The target is a bacterial DUF5615 domain-containing protein, possibly represented here by a single domain. The site considered combines helices, strands and adjoining loops, and the binder is a 124-residue nanobody. All structures and binding outcomes described here come from computation, and none is an experimental measurement.

Target sequence: MFNHKIPALYLNENIPIRLVHILSLDGIEAVHTVEAGNRGVTDQFQLEYAVDRGCILVTHNRRDFRQLHAEWMQEGRSHYGILVMSHDEPENLAERIRRFFKDIYPTLTPPFCESPPA

Starting nanobody: QVKLEESGGGLVQAGGSLRLSCAASERDDDFVVMAWFRQAPGAEREFVAVIFNAIGATYYADSVKGRFTISRDNAKVTVYLQMNNLKREDTAVYFCAVFQLREGGPKILVIQYWGQGTQVTVSS

Here is the predicted structure of the unmutated complex.
């Protein structure tokens, strides 16, 4: 159970699709790139898609999305967040996402935090 | 690229102490949040402690306040968990986590790293 609203997640194509179901059991809404019909499009398009839907983008691709983030900041563009994770089994990824949103996310600066610290 | 390695776990009698360490494989000035979590057999993984690297602020789970202390070295590449007055209920695998943050106005990039865990066993 989370003490705050969890933003919906947009899972990049290399994230295991089974994670969508596992996250739903925790009350975390997610859409995968395959389900959105966005397989094979550019990382830029994926981030734009996530922004259009108010989603946090989740990816394994640290290098490409760190670069894309830097480019967007230089261009004055914005997004709702990018969560970069190492590869792992879907159950472990779900646990790490759950721990992040329950225990760490509320302590971060906006825009991730909707409520003041308790 | 960054790998976390926990150490310092082991078997200890109730009332004893252990010091856990978590070393990052590389120095990274962007490590903003460093944390410890634990998972007992059959239980959900739970938060233990966090340190905010820049300001040194710390927060603890209620179950460990006054007994555990999180700290970091001057290079901010190693985080420690000093565990005193250990109880049987502290038996768990302890995991280190590090969060790198990149901010730009209302947007944030979060890169998270997790260690493989180190076992702590407290005997009666």

Residues are numbered sequentially along each chain, not by an antibody scheme. Each substitution is made in the working design, the best nanobody up to that point.

## Round 1: F99L

Leucine replaces the binder's Phe99 in CDR3. The starting design cannot be placed reliably on the target, so the phenylalanine has no known partners. The variant looks like a worse binder in the prediction and is dropped. Its placement is also uncertain, leaving the loss unexplained.

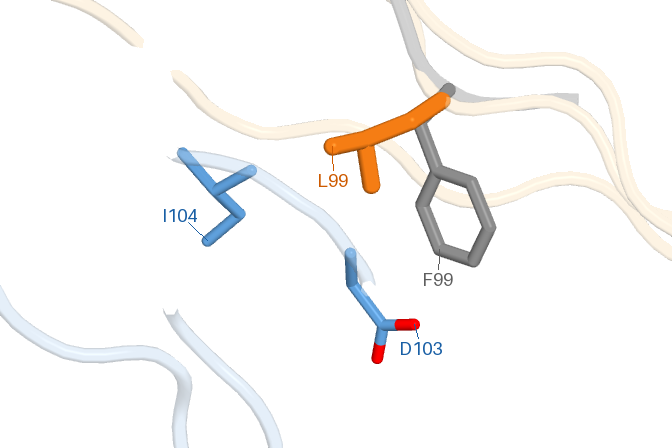
F99L near target Asp103 and Ile104, with the old binder superposed on the variant; close-ups show old side chains in gray, new ones in orange and target residues in blue. Throughout, dashed lines are the polar contacts of just the one model drawn; some don't hold up in repeat predictions, and the text doesn't count them.

## Round 2: L109Y

The binder's Leu109, a CDR3 residue with no assignable contacts, becomes tyrosine. The substitution seems to hurt predicted binding and is discarded. The model again settles on no binding mode that could supply a reason.

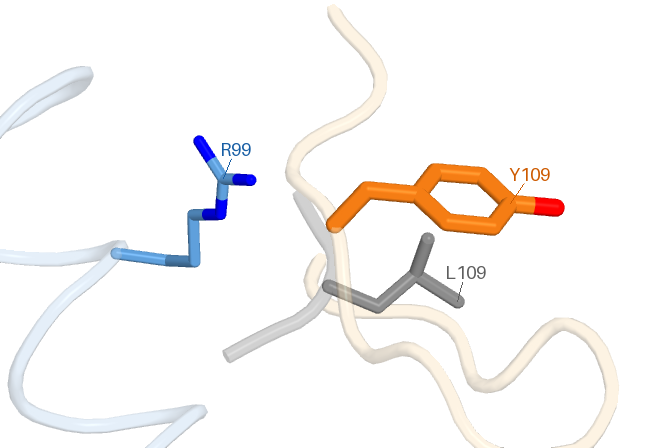
L109Y near target Arg99, with the old binder superposed on the variant.

## Round 3: Y113G

Glycine replaces the binder's Tyr113 in CDR3, whose partners are likewise undefined. Computed binding comes out weaker, and tyrosine stays. Glycine removes the ring and loosens the backbone, but no dependable structure shows whether either matters.

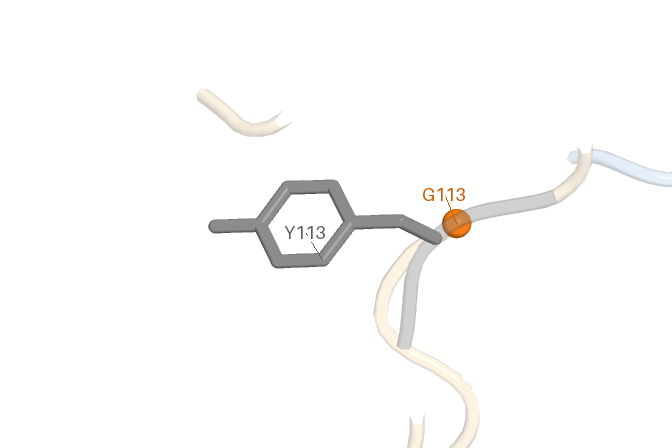
Y113G, with the old binder superposed on the variant and no target residue close enough to draw.

## Round 4: Q112D

Aspartate replaces the binder's Gln112, another CDR3 residue without established contacts. The variant is expected to surpass the starting nanobody in binding, and it becomes the working design.

A well-defined complex now emerges. Asp112 forms a salt bridge with target Arg96, rests against Met85 and makes a backbone hydrogen bond with Val84. The charge pair probably helps anchor CDR3 alongside this target strand.

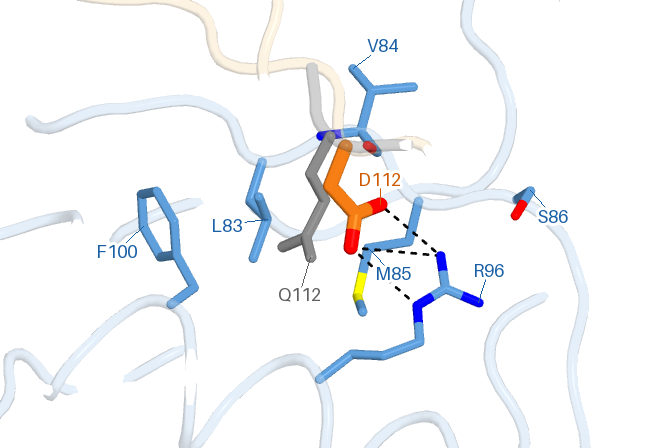
Q112D with target Val84, Met85, Arg96 and neighboring residues.

## Round 5: V110L

The binder's Val110 becomes leucine. The valine hydrogen-bonds through its backbone to target Ile82 and Val84, and touches Leu83 and Phe100. The variant is modelled as a worse binder and is set aside. It has no reliable placement, but compact, β-branched valine plausibly suits strand pairing better than the longer leucine.

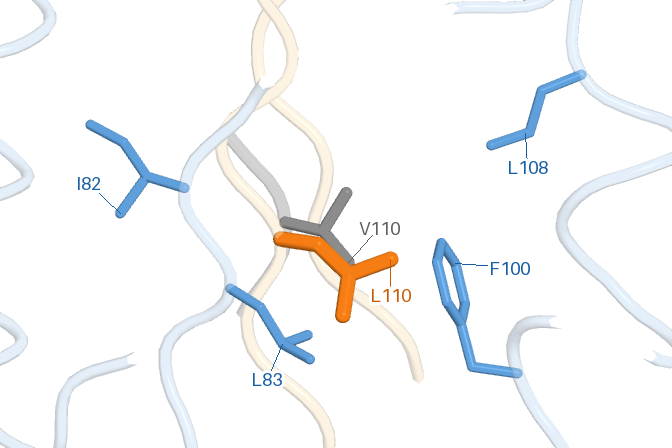
V110L with target Ile82, Leu83, Phe100 and Leu108.

## Round 6: I111P

Proline replaces the binder's Ile111, which lies against target Arg62, Arg66 and Val84. This seems to hurt predicted binding severely, and isoleucine is retained. The complex is no longer well defined. Proline restricts the backbone and lacks an amide hydrogen, so it probably distorts the strand between the paired residues 110 and 112.

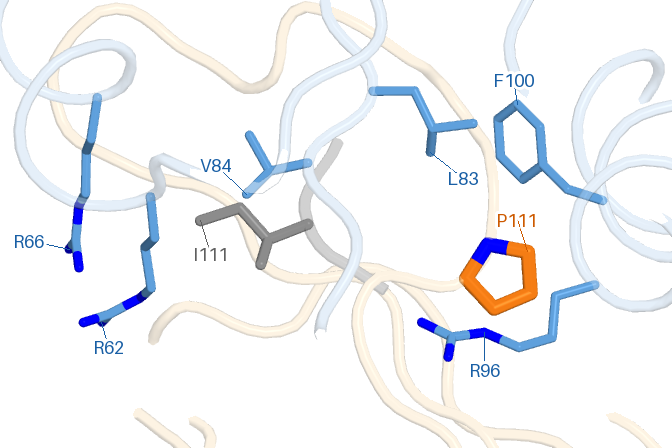
I111P superposed on the earlier complex, with target residues including Arg62, Arg66 and Val84.

## Round 7: D112I

Isoleucine replaces the binder's Asp112, which contacts target Val84 and Met85 and pairs with Arg96. Predicted binding comes out far weaker, so aspartate stays. The variant cannot be positioned with confidence. Isoleucine favors strands but carries no charge, which suggests that the salt bridge matters more here than strand preference.

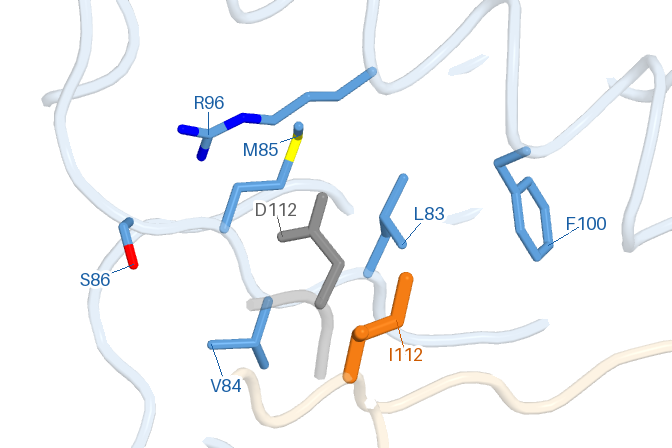
D112I with target Val84, Met85, Arg96 and neighboring residues.

## Round 8: D112K

The same aspartate, the binder's partner for target Arg96, becomes lysine. The variant is expected to fall far short of the working design and is rejected. Its binding mode is unresolved, and lysine would bring positive charge toward the arginine. Aspartate's advantage over glutamine, isoleucine and lysine points to a preference for negative charge.

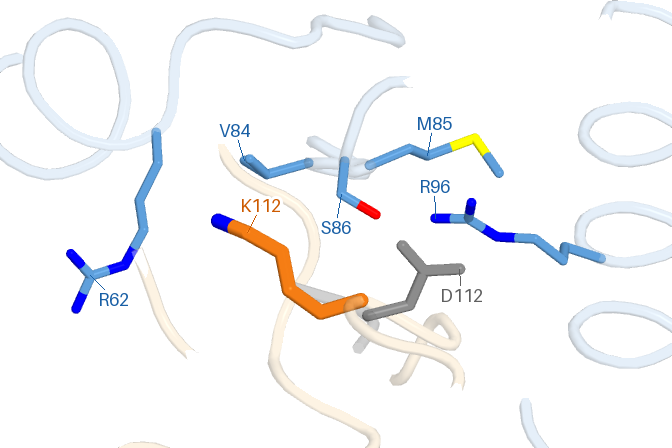
D112K superposed on the earlier complex, with target residues including Arg62, Met85 and Arg96.

## Round 9: I108F

Phenylalanine replaces the binder's Ile108 in CDR3, which touches target Leu108 and makes a backbone hydrogen bond with Ile82. The variant looks like a far better binder in the model and becomes the working design.

Phe108 keeps both interactions and also nestles against target Ile56, Gly81, Ile82, Phe100 and Tyr105. The ring appears to fill a hydrophobic pocket that isoleucine only partly occupies. Binder Gly105 gains a backbone hydrogen bond with target Leu108, while binder Phe37 and Lys107 lose touch with target Ile104 and Ser78, respectively.

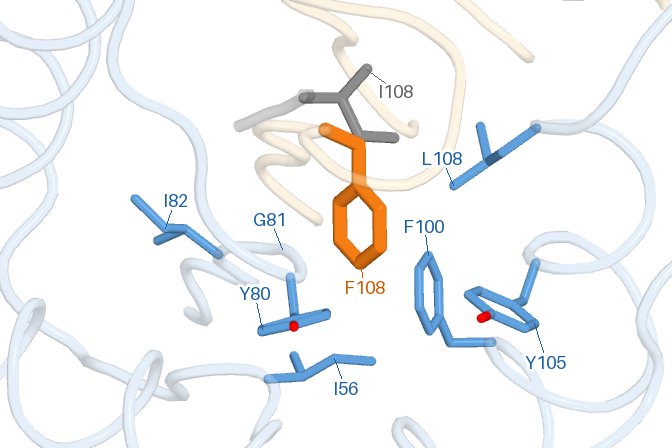
I108F with target residues including Ile56, Ile82, Phe100, Tyr105 and Leu108.

## Round 10: F108W

Tryptophan replaces the binder's Phe108 in the pocket lined by target Ile56, Phe100 and Tyr105. This seems to harm computed binding greatly, and phenylalanine is kept.

Trp108 preserves the earlier contacts and even reaches target Leu83. However, backbone hydrogen bonds disappear between binder Gly105 and target Leu108, and between binder Pro106 and target Gly81. The larger ring probably fits only by displacing the preceding part of CDR3.

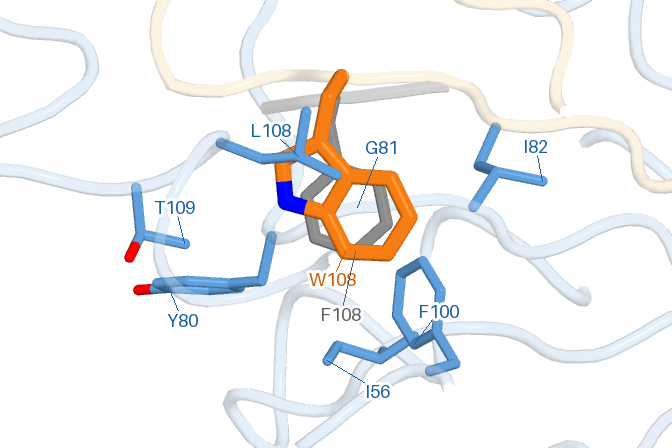
F108W with target residues including Ile56, Gly81, Phe100 and Leu108.

## Round 11: F99L

Leucine again replaces the binder's Phe99, which in the current working design leans on target Ile104. Modelled binding comes out far weaker, and the substitution is dropped. The variant's position is uncertain. The aromatic ring may cover this nonpolar surface, or brace CDR3, in a way leucine cannot.

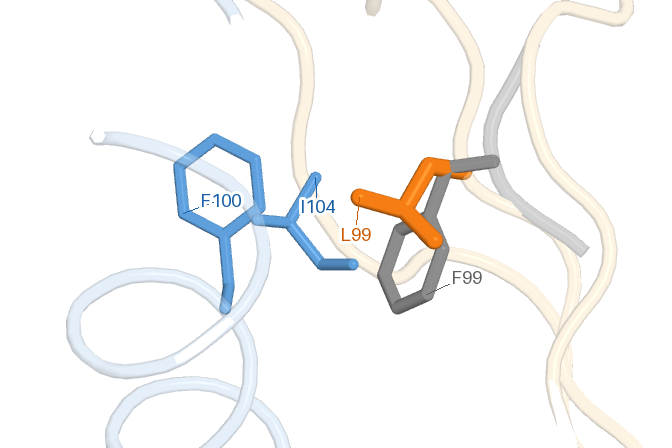
F99L superposed on the earlier complex, with target Phe100 and Ile104.

## Round 12: L109E

Glutamate replaces the binder's Leu109, which sits against target Arg66, His69 and Ile82. The variant is expected to bind far more weakly than the working design and is discarded. No dependable complex results. Despite the nearby arginine, the likely cost is placing a carboxylate against nonpolar Ile82.

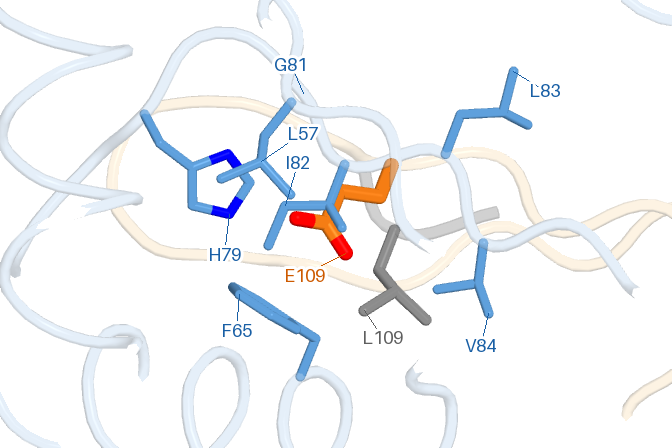
L109E superposed on the earlier complex, with target residues including Phe65, Ile82 and Val84.

## Round 13: L109F

The same leucine, beside target Arg66, His69 and Ile82, becomes phenylalanine. The variant looks like a far worse binder in the prediction, so leucine remains.

The nanobody shifts. Phe109 makes backbone hydrogen bonds with target Ile82 and Val84 and touches Leu83, Phe100 and Leu108, much as Val110 does in the working design. Binder Phe37 and Val50 gain contact with target Ile104, and binder Phe52 with target Leu108, but binder Arg45 loses target Glu95 and binder Glu103 loses target His69. The strand appears to slip out of register, perhaps because a ring fits poorly in leucine's place, as the tyrosine result also suggests.

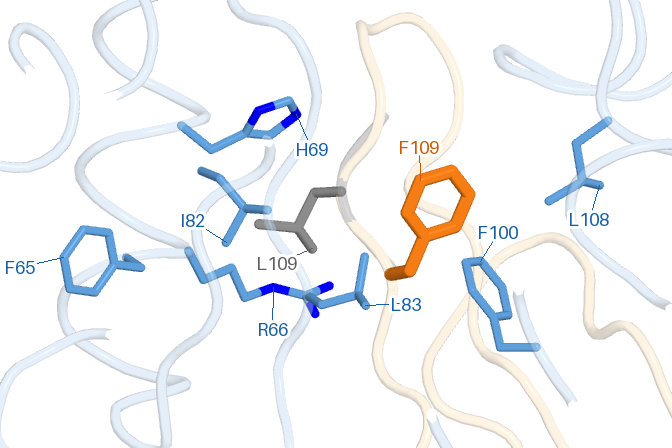
L109F with target residues including Arg66, His69, Ile82, Leu83 and Phe100.

## Round 14: V32Y

Tyrosine replaces the binder's Val32 in CDR1, which makes no persistent contact with the target. The substitution seems to help predicted binding and is carried forward.

Tyr32 hydrogen-bonds to both the side chain and backbone of target Thr107, and lies against Thr107, Leu108 and Glu114. Its length and hydroxyl probably let it engage a partly polar patch beyond valine's reach.

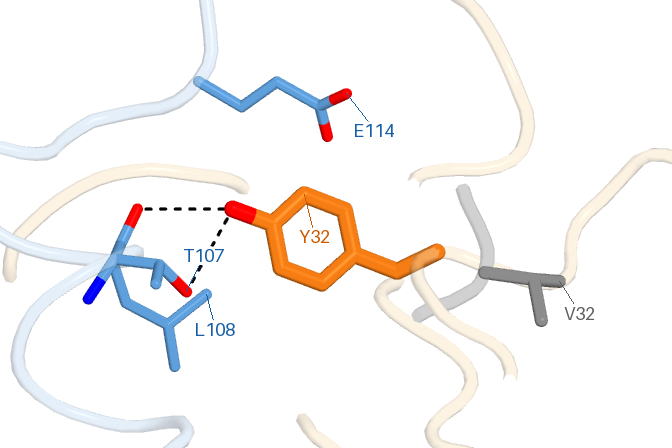
V32Y with target Thr107, Leu108 and Glu114.

## Round 15: K107E

Glutamate replaces the binder's Lys107 in CDR3, which touches target Met73 and His79. Computed binding comes out far weaker, and lysine is retained.

Glu107 keeps those contacts and hydrogen-bonds to target Ser78, while binder Asp28 gains a salt bridge with target Arg66. However, binder Tyr32 loses its hydrogen bonds to target Thr107 and its contact with target Leu108. These losses may outweigh the gains, though the contacts do not explain how the charge reversal causes them.

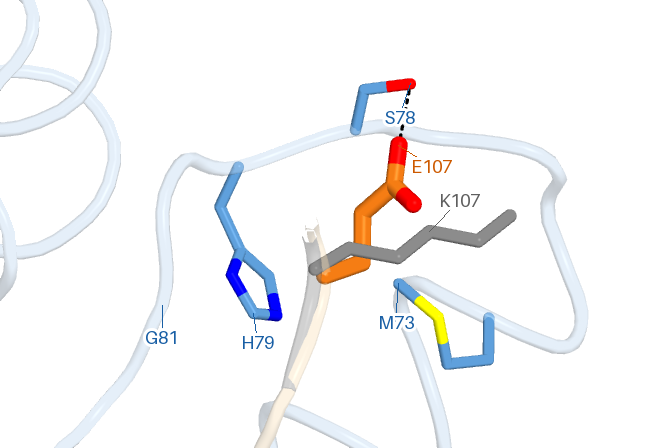
K107E with target Met73, Ser78, His79 and Gly81.

## Final design

The best design overall combines Q112D, I108F and V32Y. It is predicted to bind far better than the starting nanobody, through a confidently modelled interface.

Final sequence: QVKLEESGGGLVQAGGSLRLSCAASERDDDFYVMAWFRQAPGAEREFVAVIFNAIGATYYADSVKGRFTISRDNAKVTVYLQMNNLKREDTAVYFCAVFQLREGGPKFLVIDYWGQGTQVTVSS

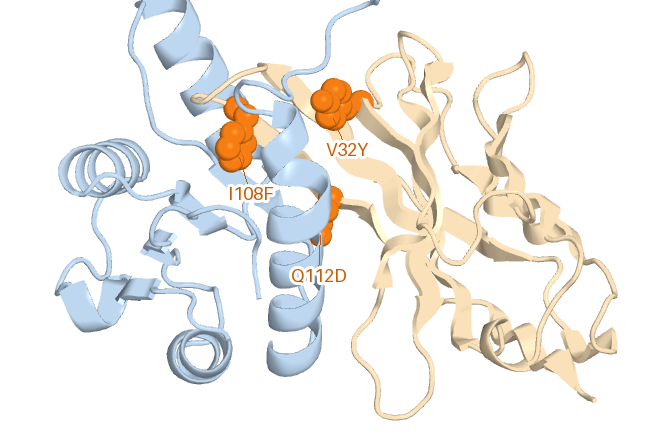
The final complex, with the target in pale blue, the binder in pale orange and side chains that differ from the start as orange spheres.

## What the predictions favor

The predictions favor a CDR3 strand whose residues 108, 110 and 112 pair through the backbone with target Ile82 and Val84. Along it, the preferred side chains are phenylalanine at 108 for the hydrophobic pocket, leucine at 109, compact valine at 110, isoleucine at 111 and negatively charged aspartate at 112 opposite target Arg96.

Around this core, the models favor binder Tyr32 reaching target Thr107, Phe99 against target Phe100 and Ile104, and Lys107 beside target Met73 and His79. Binder Tyr113 hydrogen-bonds to target Arg62. Framework Phe37, Arg45 and Trp114 meet the target helix bearing Arg99, although their contributions are untested.

The predictions disfavor extra bulk in the strand (tryptophan at 108, aromatics at 109, leucine at 110), proline at 111, neutral or positive residues at 112, glutamate at 107 or 109, and loss of the rings at 99 or 113. Added contacts appear to bring no benefit when they come at the expense of the existing hydrogen bonds or the strand's register.